# Mutating a nanobody against PilT

The target is the bacterial twitching motility protein PilT, and the binder is a 112-residue nanobody. All structures and binding effects described here are computed, not measured.

Target sequence: MRLLLDTHAALWWMNADKRLSAPARKAIASLENERTLSIAAAWEMAVKSSLGRLKLPLPFGSFLAEHLPQSRIAVIAITIRDLARVEMLPFHHRDPFDRLMAAQALERSLTVVSADPIFEQYGVDRVW

Starting nanobody: EVQLVESGGGLVQAGGSLRLSCVASGIIYPDDSRAWYRQPPGNERDWVATINAFGTFYADSVKGRFTVSRDNAKNTLYLQMNSLEPEDTATYYCWDKENAIWGQGTLVTVSS

Here is the predicted structure of the unmutated complex.
């Protein structure tokens, strides 16, 4: 499977947090699967850290520089094609990070790792 | 850490109203994304309404009849349900996106 980790799934994996579900943990740990993180999810982490709502053991940049290679997680960029798809998504909510991740998953046929069932409303495959 | 408890469900006749409450314990921020879902008997859990930093949003089946709101001083999410129909019969669940947790649900039964 080609996985796209949402913000929470990525953080919980990198911090070995028990809130990550057993199926999500198994999927992320599998060497047969590819792991990706949207640059939009990284941006959401930075925003939450800046607001004091996300506590990291290192400054944000150092935290990702250390953990992404260790977890074999590749970061995917935002393209104009992704943004064009965001424009066409139905309005189930207006969370810009989730809508962009849904668009990227659809464009690249990725399976989202997320506790949030809203991704299924966008027609995205979800593991949790 | 964070827990959600729904209340306010019950039996109501078609055309009636109910107000559901979801009280959150723990640390909750004013602009956190919170939602209501419902699970009709024998069916999958369906999205009903969301409140977040960008506003309120509703499934087409409930627009104009249901209103989601919150009282941040009480850490409480509300769902005002008006003009209830038998198709609204379901267990209603509160969802907190930031902590990825569900409440235990509250049953709403709409009789004709």
């Amino acid at each position: 499977m080609r996985l796209l980790l949402d913000t929470h799934a990525a953080l919980w994996w990198m911090n070995a947090d028990k809130r990550l579900s057993a199926p999500a943990r198994k999927a992320i740990a599998s060497l047969e699967n590819e792991r990706t993180l949207s640059i939009a999810a990284a941006w959401e982490m930075a925003v939450k850290s800046s607001l004091g709502r996300l506590k990291l053991p290192l400054p944000f940049g150092s935290f990702l520089a250390e953990h992404l290679p260790q977890s074999r997680i590749a970061v995917i960029a935002i393209t104009i094609r992704d943004l064009a798809r965001v424009e066409m998504l139905p309005f189930h909510h207006r969370d810009p990070f989730d809508r962009l991740m849904a668009a990227q998953a659809l464009e690249r046929s990725l399976t989202v790792v997320s506790a949030d069932p809203i991704f299924e409303q966008y027609g995205v495959d979800r593991v949790w | 850490e964070v827990q959600l408890v729904e209340s306010g469900g019950g039996l109501v006749q078609a055309g009636g109203s109910l107000r559901l409450s979801c009280v959150a314990s723990g640390i909750i921020y004013p602009d956190d994304s919170r939602a209501w879902y419902r699970q009709p008997p024998g069916n999958e859990r369906d999205w009903v309404a969301t409140i977040n930093a960008f506003g309120t949003f509703y499934a087409d089946s409930v627009k104009g009849r249901f209103t989601v709101s919150r009282d941040n001083a009480k850490n409480t999410l509300y769902l005002q349900m008006n003009s209830l129909e038998p198709e609204d019969t379901a267990t209603y669940y509160c969802w907190d996106k930031e902590n990825a947790i569900w409440g235990q649900g509250t049953l709403v039964t709409v009789s004709s």

Residues are numbered sequentially along each chain, without an antibody numbering scheme.

In the starting design, CDR1 meets the target's Arg53, while CDR2 lies along the target loop from His92 to Pro96. CDR3 reaches the target's His8, Trp12, Lys48, Asp95, Asp98 and Ala115 to Pro117, and framework aromatics cover its His92, Pro117, Ile118 and Gln121. Each mutant is made from the best design so far, called the current lead, and compared with it. Mutations always refer to the nanobody.

## E98Q

Glu98 in CDR3 forms a salt bridge with the target's Lys48 and hydrogen-bonds through its backbone to the target's His8. Relative to the starting design, E98Q is predicted to bind far worse, and no reliable pose emerges. Glutamine keeps glutamate's shape without its charge, which points to the salt bridge as important.

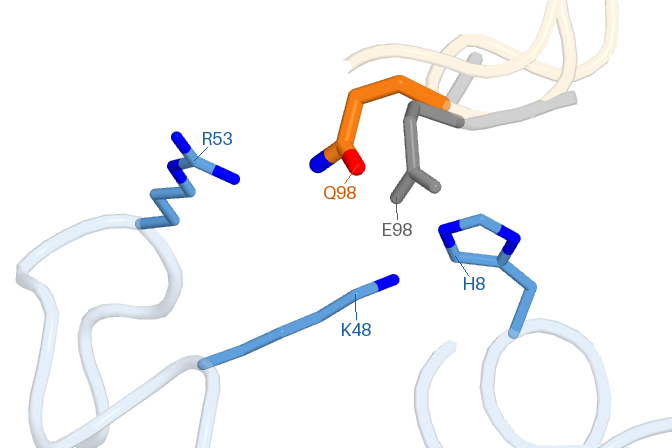
E98Q near the target's His8, Lys48 and Arg53, with the old side chain gray, the new one orange and target residues blue. Each close-up shows one of several predicted models, with close polar atoms joined by dashes; some don't hold up in repeat predictions, and the text doesn't count them.

## W95F

Trp95 in CDR3 rests on the target's Ala115, Asp116 and Pro117. The modeled complex suggests that W95F loosens binding. The mutant cannot be placed with confidence, perhaps because the smaller ring covers too little of this patch.

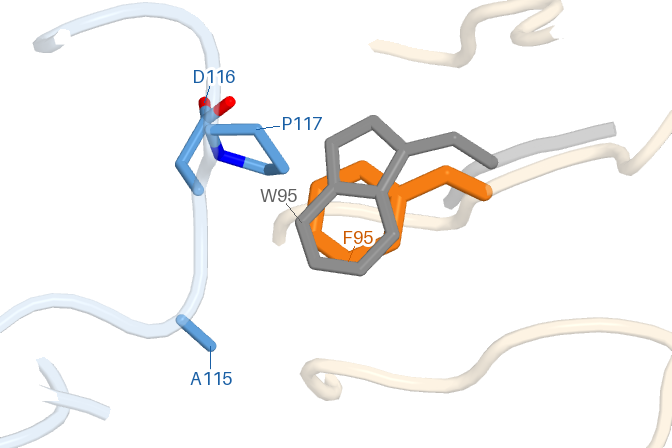
W95F beside the target's Ala115, Asp116 and Pro117.

## N99D

Asn99 in CDR3 only grazes the target's Trp12 and Arg19. With N99D, the complex is predicted to form about as readily. The aspartate gains a salt bridge with Arg19, but at the interface's edge, competing water may cancel the benefit. The mutation is not kept.

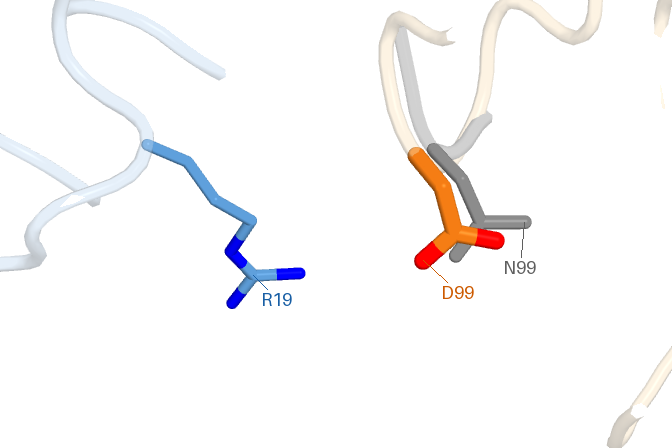
N99D and the target's Arg19.

## F57E

Phe57 in CDR2 lies against the target's His92, His93 and Arg94. The F57E mutant is predicted to outbind the current lead, and takes its place.

Glutamate preserves that packing, extends it to the target's Phe91 and forms a salt bridge with Arg94. Elsewhere, the binder's Thr50 meets the target's His93, Lys97 meets the target's Asp116, and Glu98 gains a hydrogen bond to His8. The likely advantage is that glutamate's methylenes still pack while its tip pairs with the arginine.

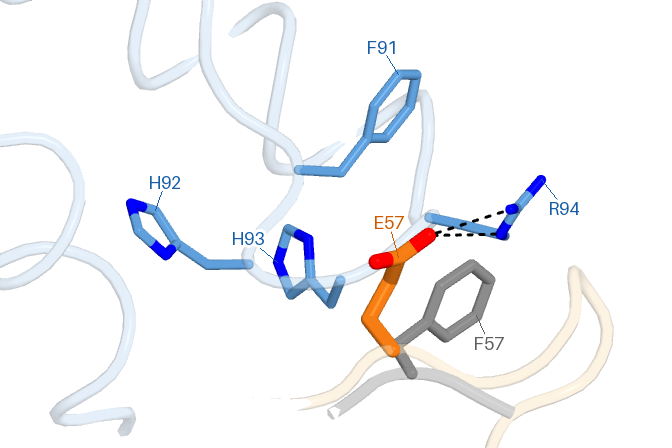
F57E among the target's Phe91, His92, His93 and Arg94.

## F54Q

Phe54 in CDR2 covers the target's Arg94, Asp95 and Pro96. The complex bearing F54Q is expected to be about as tight as before. Glutamine touches only Arg94, and the binder's newly gained Lys97 and Glu98 contacts disappear, so these and the ring's wider coverage seem to contribute little. Phe54 stays.

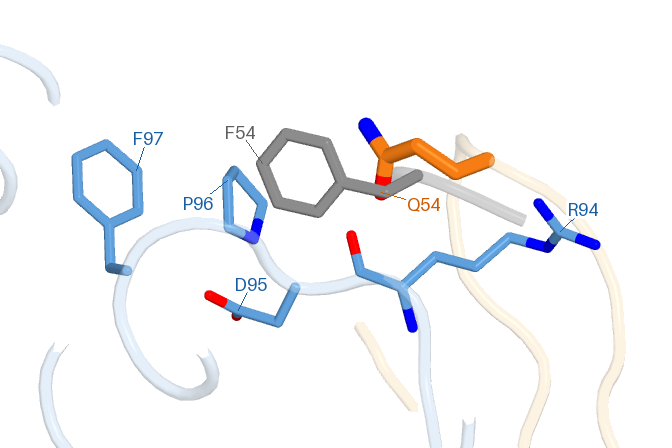
F54Q near the target's Arg94, Asp95, Pro96 and Phe97.

## E98L

In the current lead, Glu98 engages the target's His8 and Lys48. According to the structural model, E98L decreases binding, and its pose is uncertain. Leucine cannot pair with lysine, a plausible cause of the loss.

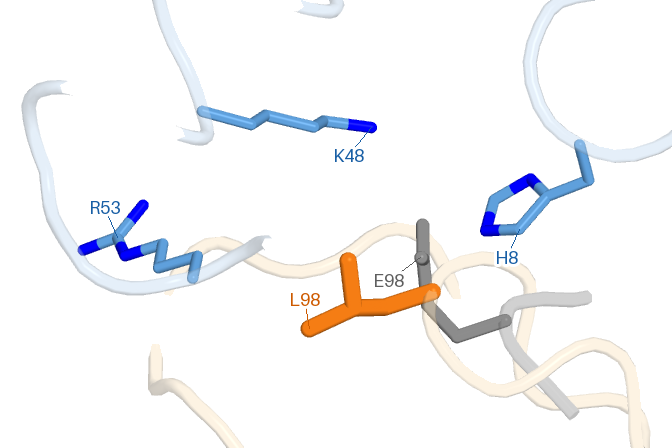
E98L near the target's His8, Lys48 and Arg53.

## E98M

Methionine offers a long, flexible replacement for the same glutamate facing His8 and Lys48. Relative to the current lead, E98M is predicted to bind far worse, again without a dependable pose. Length apparently cannot substitute for charge, though why methionine fares worse than leucine is unclear.

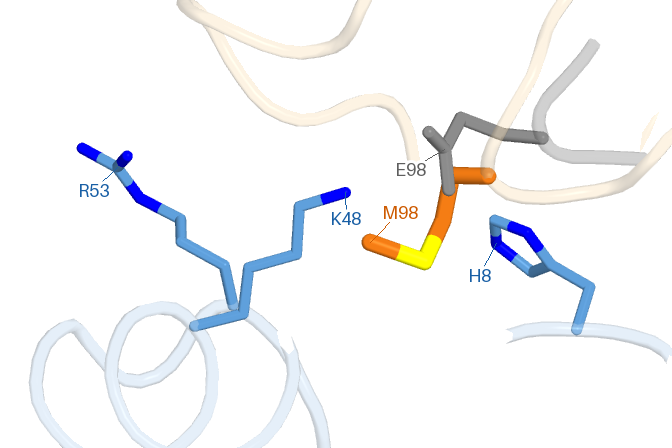
E98M near the target's His8, Lys48 and Arg53.

## S33R

Ser33 in CDR1 has no steady contact with the target. The modeled complex suggests that S33R tightens binding greatly, and this mutant becomes the current lead.

Arginine packs against the target's His93 and forms salt bridges with its Asp95, Asp98 and Asp116. The binder's Thr50 and Asn52 gain hydrogen bonds to the target backbone at His92 and Arg94 respectively, while Phe54 loses its contact with Asp95. The long, positive side chain probably succeeds by reaching an acidic cluster that serine cannot.

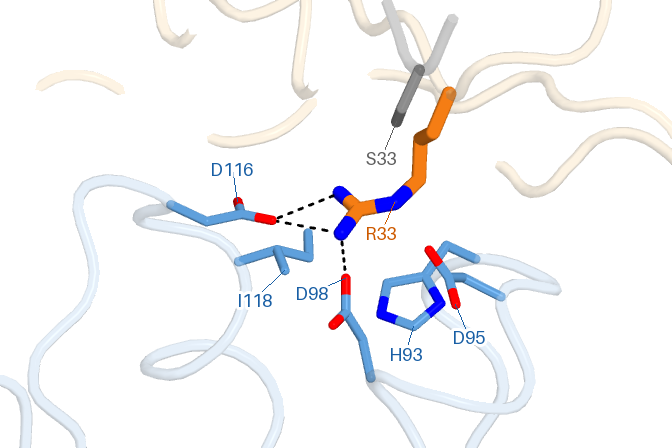
S33R among the target's His93, Asp95, Asp98, Asp116 and Ile118.

## Y29N

Tyr29 in CDR1 leans on the target's Arg53. With Y29N, the complex is predicted to form far less readily. Asparagine still touches Arg53, but the binder's Asn52 loses its hold on the target's Arg94. An aromatic face can stack against arginine's positive, flat end, an interaction that a small amide probably replaces poorly.

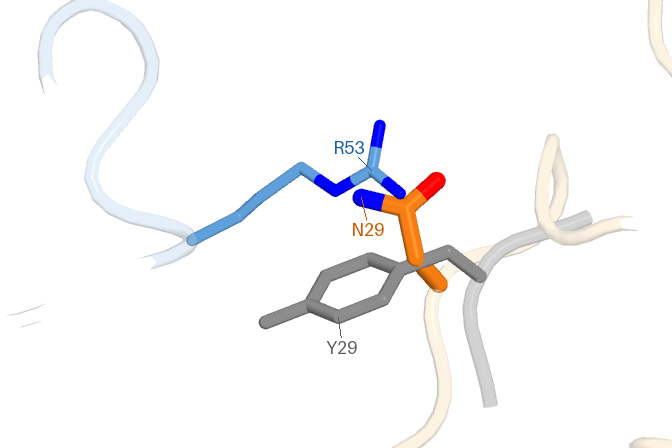
Y29N and the target's Arg53.

## W95F with Arg33 present

Trp95 still spans the target's Ala115 to Pro117, now in a binder carrying Arg33 and Glu57. Here the W95F mutant is predicted to fall far short of the current lead.

Phenylalanine touches only Asp116. The binder's Arg33 leaves the target's His93 and Asp116 for Glu44, coming close to the like-charged Lys48. The binder's Tyr37 gains a hydrogen bond to Asp116, while Asn52 loses its bond to Arg94. Tryptophan's bulk may help hold the surrounding network in position.

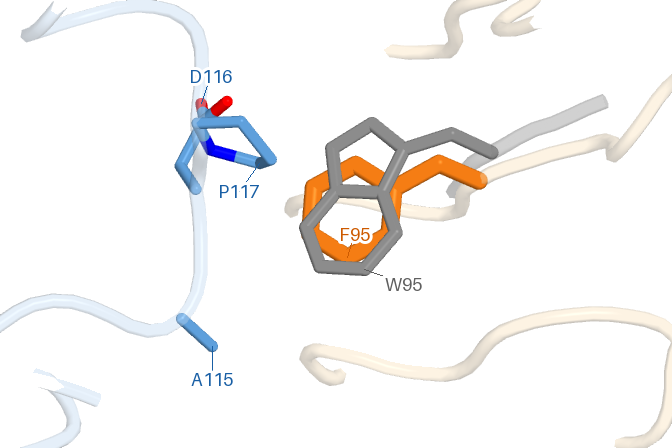
W95F against the target's Ala115, Asp116 and Pro117.

## W95L

Leucine replaces the same tryptophan over Ala115, Asp116 and Pro117. The W95L complex is predicted to be far looser, and no trustworthy pose is found. As with phenylalanine, hydrophobicity alone seems insufficient without the broad indole ring.

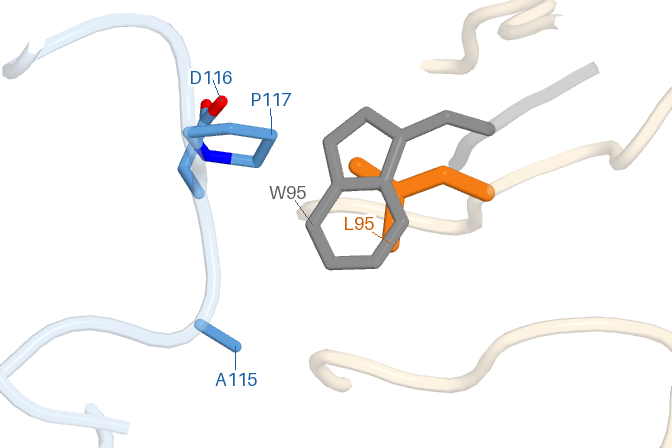
W95L beside the target's Ala115, Asp116 and Pro117.

## N52E

Asn52 in CDR2 packs against the target's Arg94 and hydrogen-bonds to its backbone. According to the structural model, N52E leaves binding essentially unaffected, so it is not kept.

Glutamate retains both interactions and also touches the target's His93. Other contacts are traded: the target's Arg53 pairs with the binder's Asp32 and Glu98 instead of Asp31, and Arg33 gains a hydrogen bond to His93 but loses its bridge to Asp95. These changes appear to balance.

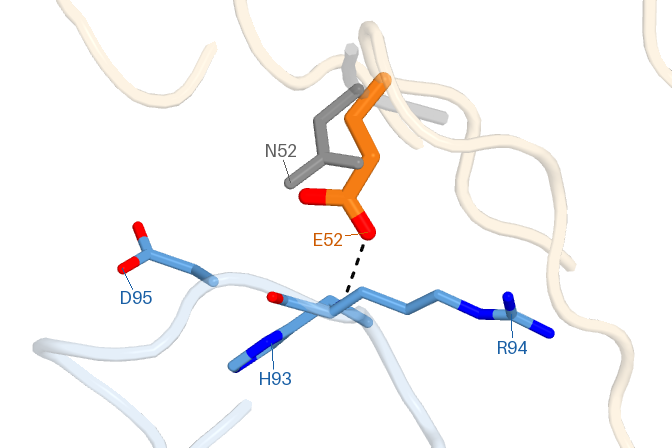
N52E near the target's His93, Arg94 and Asp95.

## G55M

Gly55 in CDR2 just brushes the target's Arg94. Relative to the current lead, G55M is predicted to bind far worse. Methionine packs against Arg94, but the binder's Thr50 and Asn52 lose their hydrogen bonds to the target backbone, and Arg33 loses its bridge to the target's Asp98. Glycine may permit a loop shape that a bulky residue disturbs.

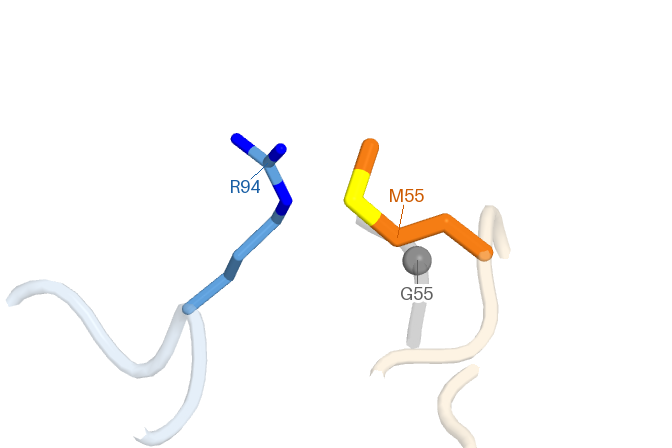
G55M and the target's Arg94.

## T56S

Thr56 in CDR2 makes only glancing contact with the target's Arg94. The modeled complex suggests that T56S tightens binding, making it the current lead. Serine is just as peripheral, and the binder's Phe54 loses its contact with the target's Pro96. The contacts do not explain the gain.

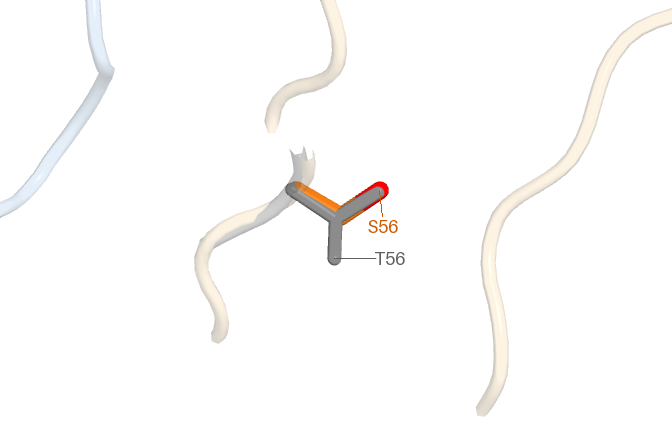
T56S, with no target residue close enough to be drawn.

## Y29L

Tyr29 remains against the target's Arg53. With Y29L, the complex is predicted to form less readily. Leucine maintains the contact, as asparagine does, so the shortfall of both suggests that the aromatic ring itself matters.

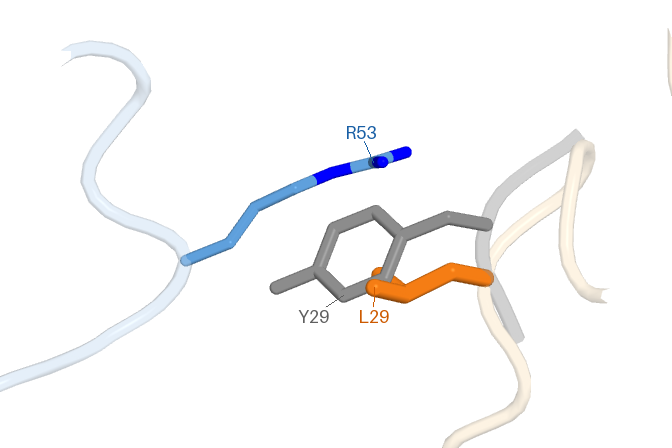
Y29L and the target's Arg53.

## E98D

Glu98 bridges to the target's Lys48 and bonds through its backbone to His8. The E98D mutant is predicted to underperform the current lead. Aspartate preserves both interactions, but the binder's Trp95 loses contact with the target's Pro117. The shorter side chain may pull CDR3 out of position, implying that reach matters as well as charge.

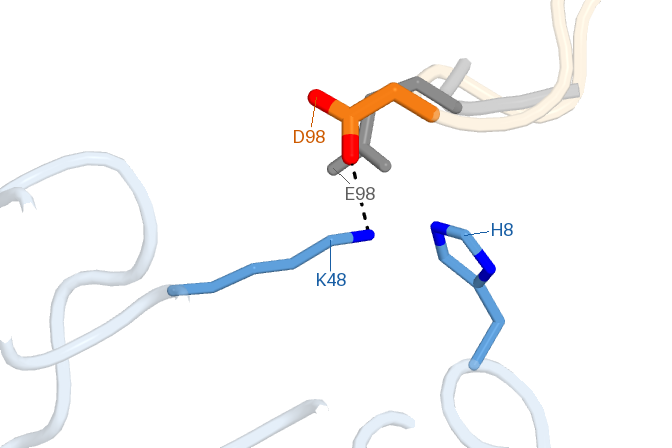
E98D with the target's His8 and Lys48.

## The final design

The best design combines F57E, S33R and T56S. It is predicted to bind far better than the starting nanobody, with a confidently modeled interface.

Final nanobody: EVQLVESGGGLVQAGGSLRLSCVASGIIYPDDRRAWYRQPPGNERDWVATINAFGSEYADSVKGRFTVSRDNAKNTLYLQMNSLEPEDTATYYCWDKENAIWGQGTLVTVSS

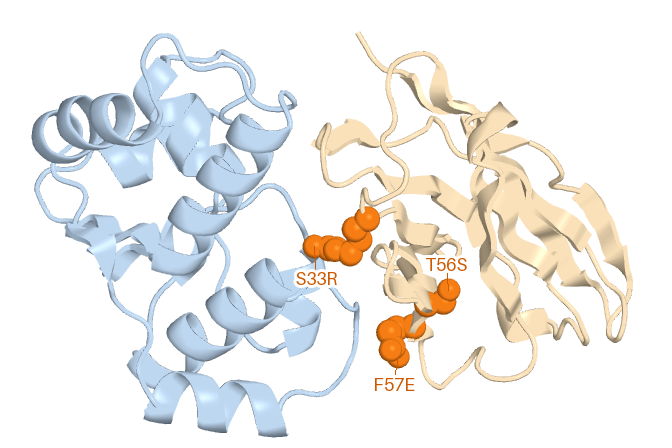
The final complex, with the target pale blue, the binder pale orange and side chains that differ from the start shown as orange spheres.

## What PilT wants from a binder

The predictions favor complementary charges at the right distance. The binder's Arg33, alongside Lys97, serves the target's acidic cluster of Asp95, Asp98 and Asp116. Glutamate at binder position 57 pairs with the target's Arg94, and glutamate at 98 with its Lys48.

They also favor large aromatics: tryptophan at binder position 95 over the target's Ala115 to Pro117, and tyrosine at 29 against its Arg53. In CDR2, glycine at 55 and serine at 56 are preferred, while positions 52 and 54, like 99 in CDR3, tolerate the polar replacements tried.

The changes to avoid, by these predictions, are neutralizing or shortening Glu98, shrinking Trp95, removing the ring of Tyr29 and adding bulk at Gly55.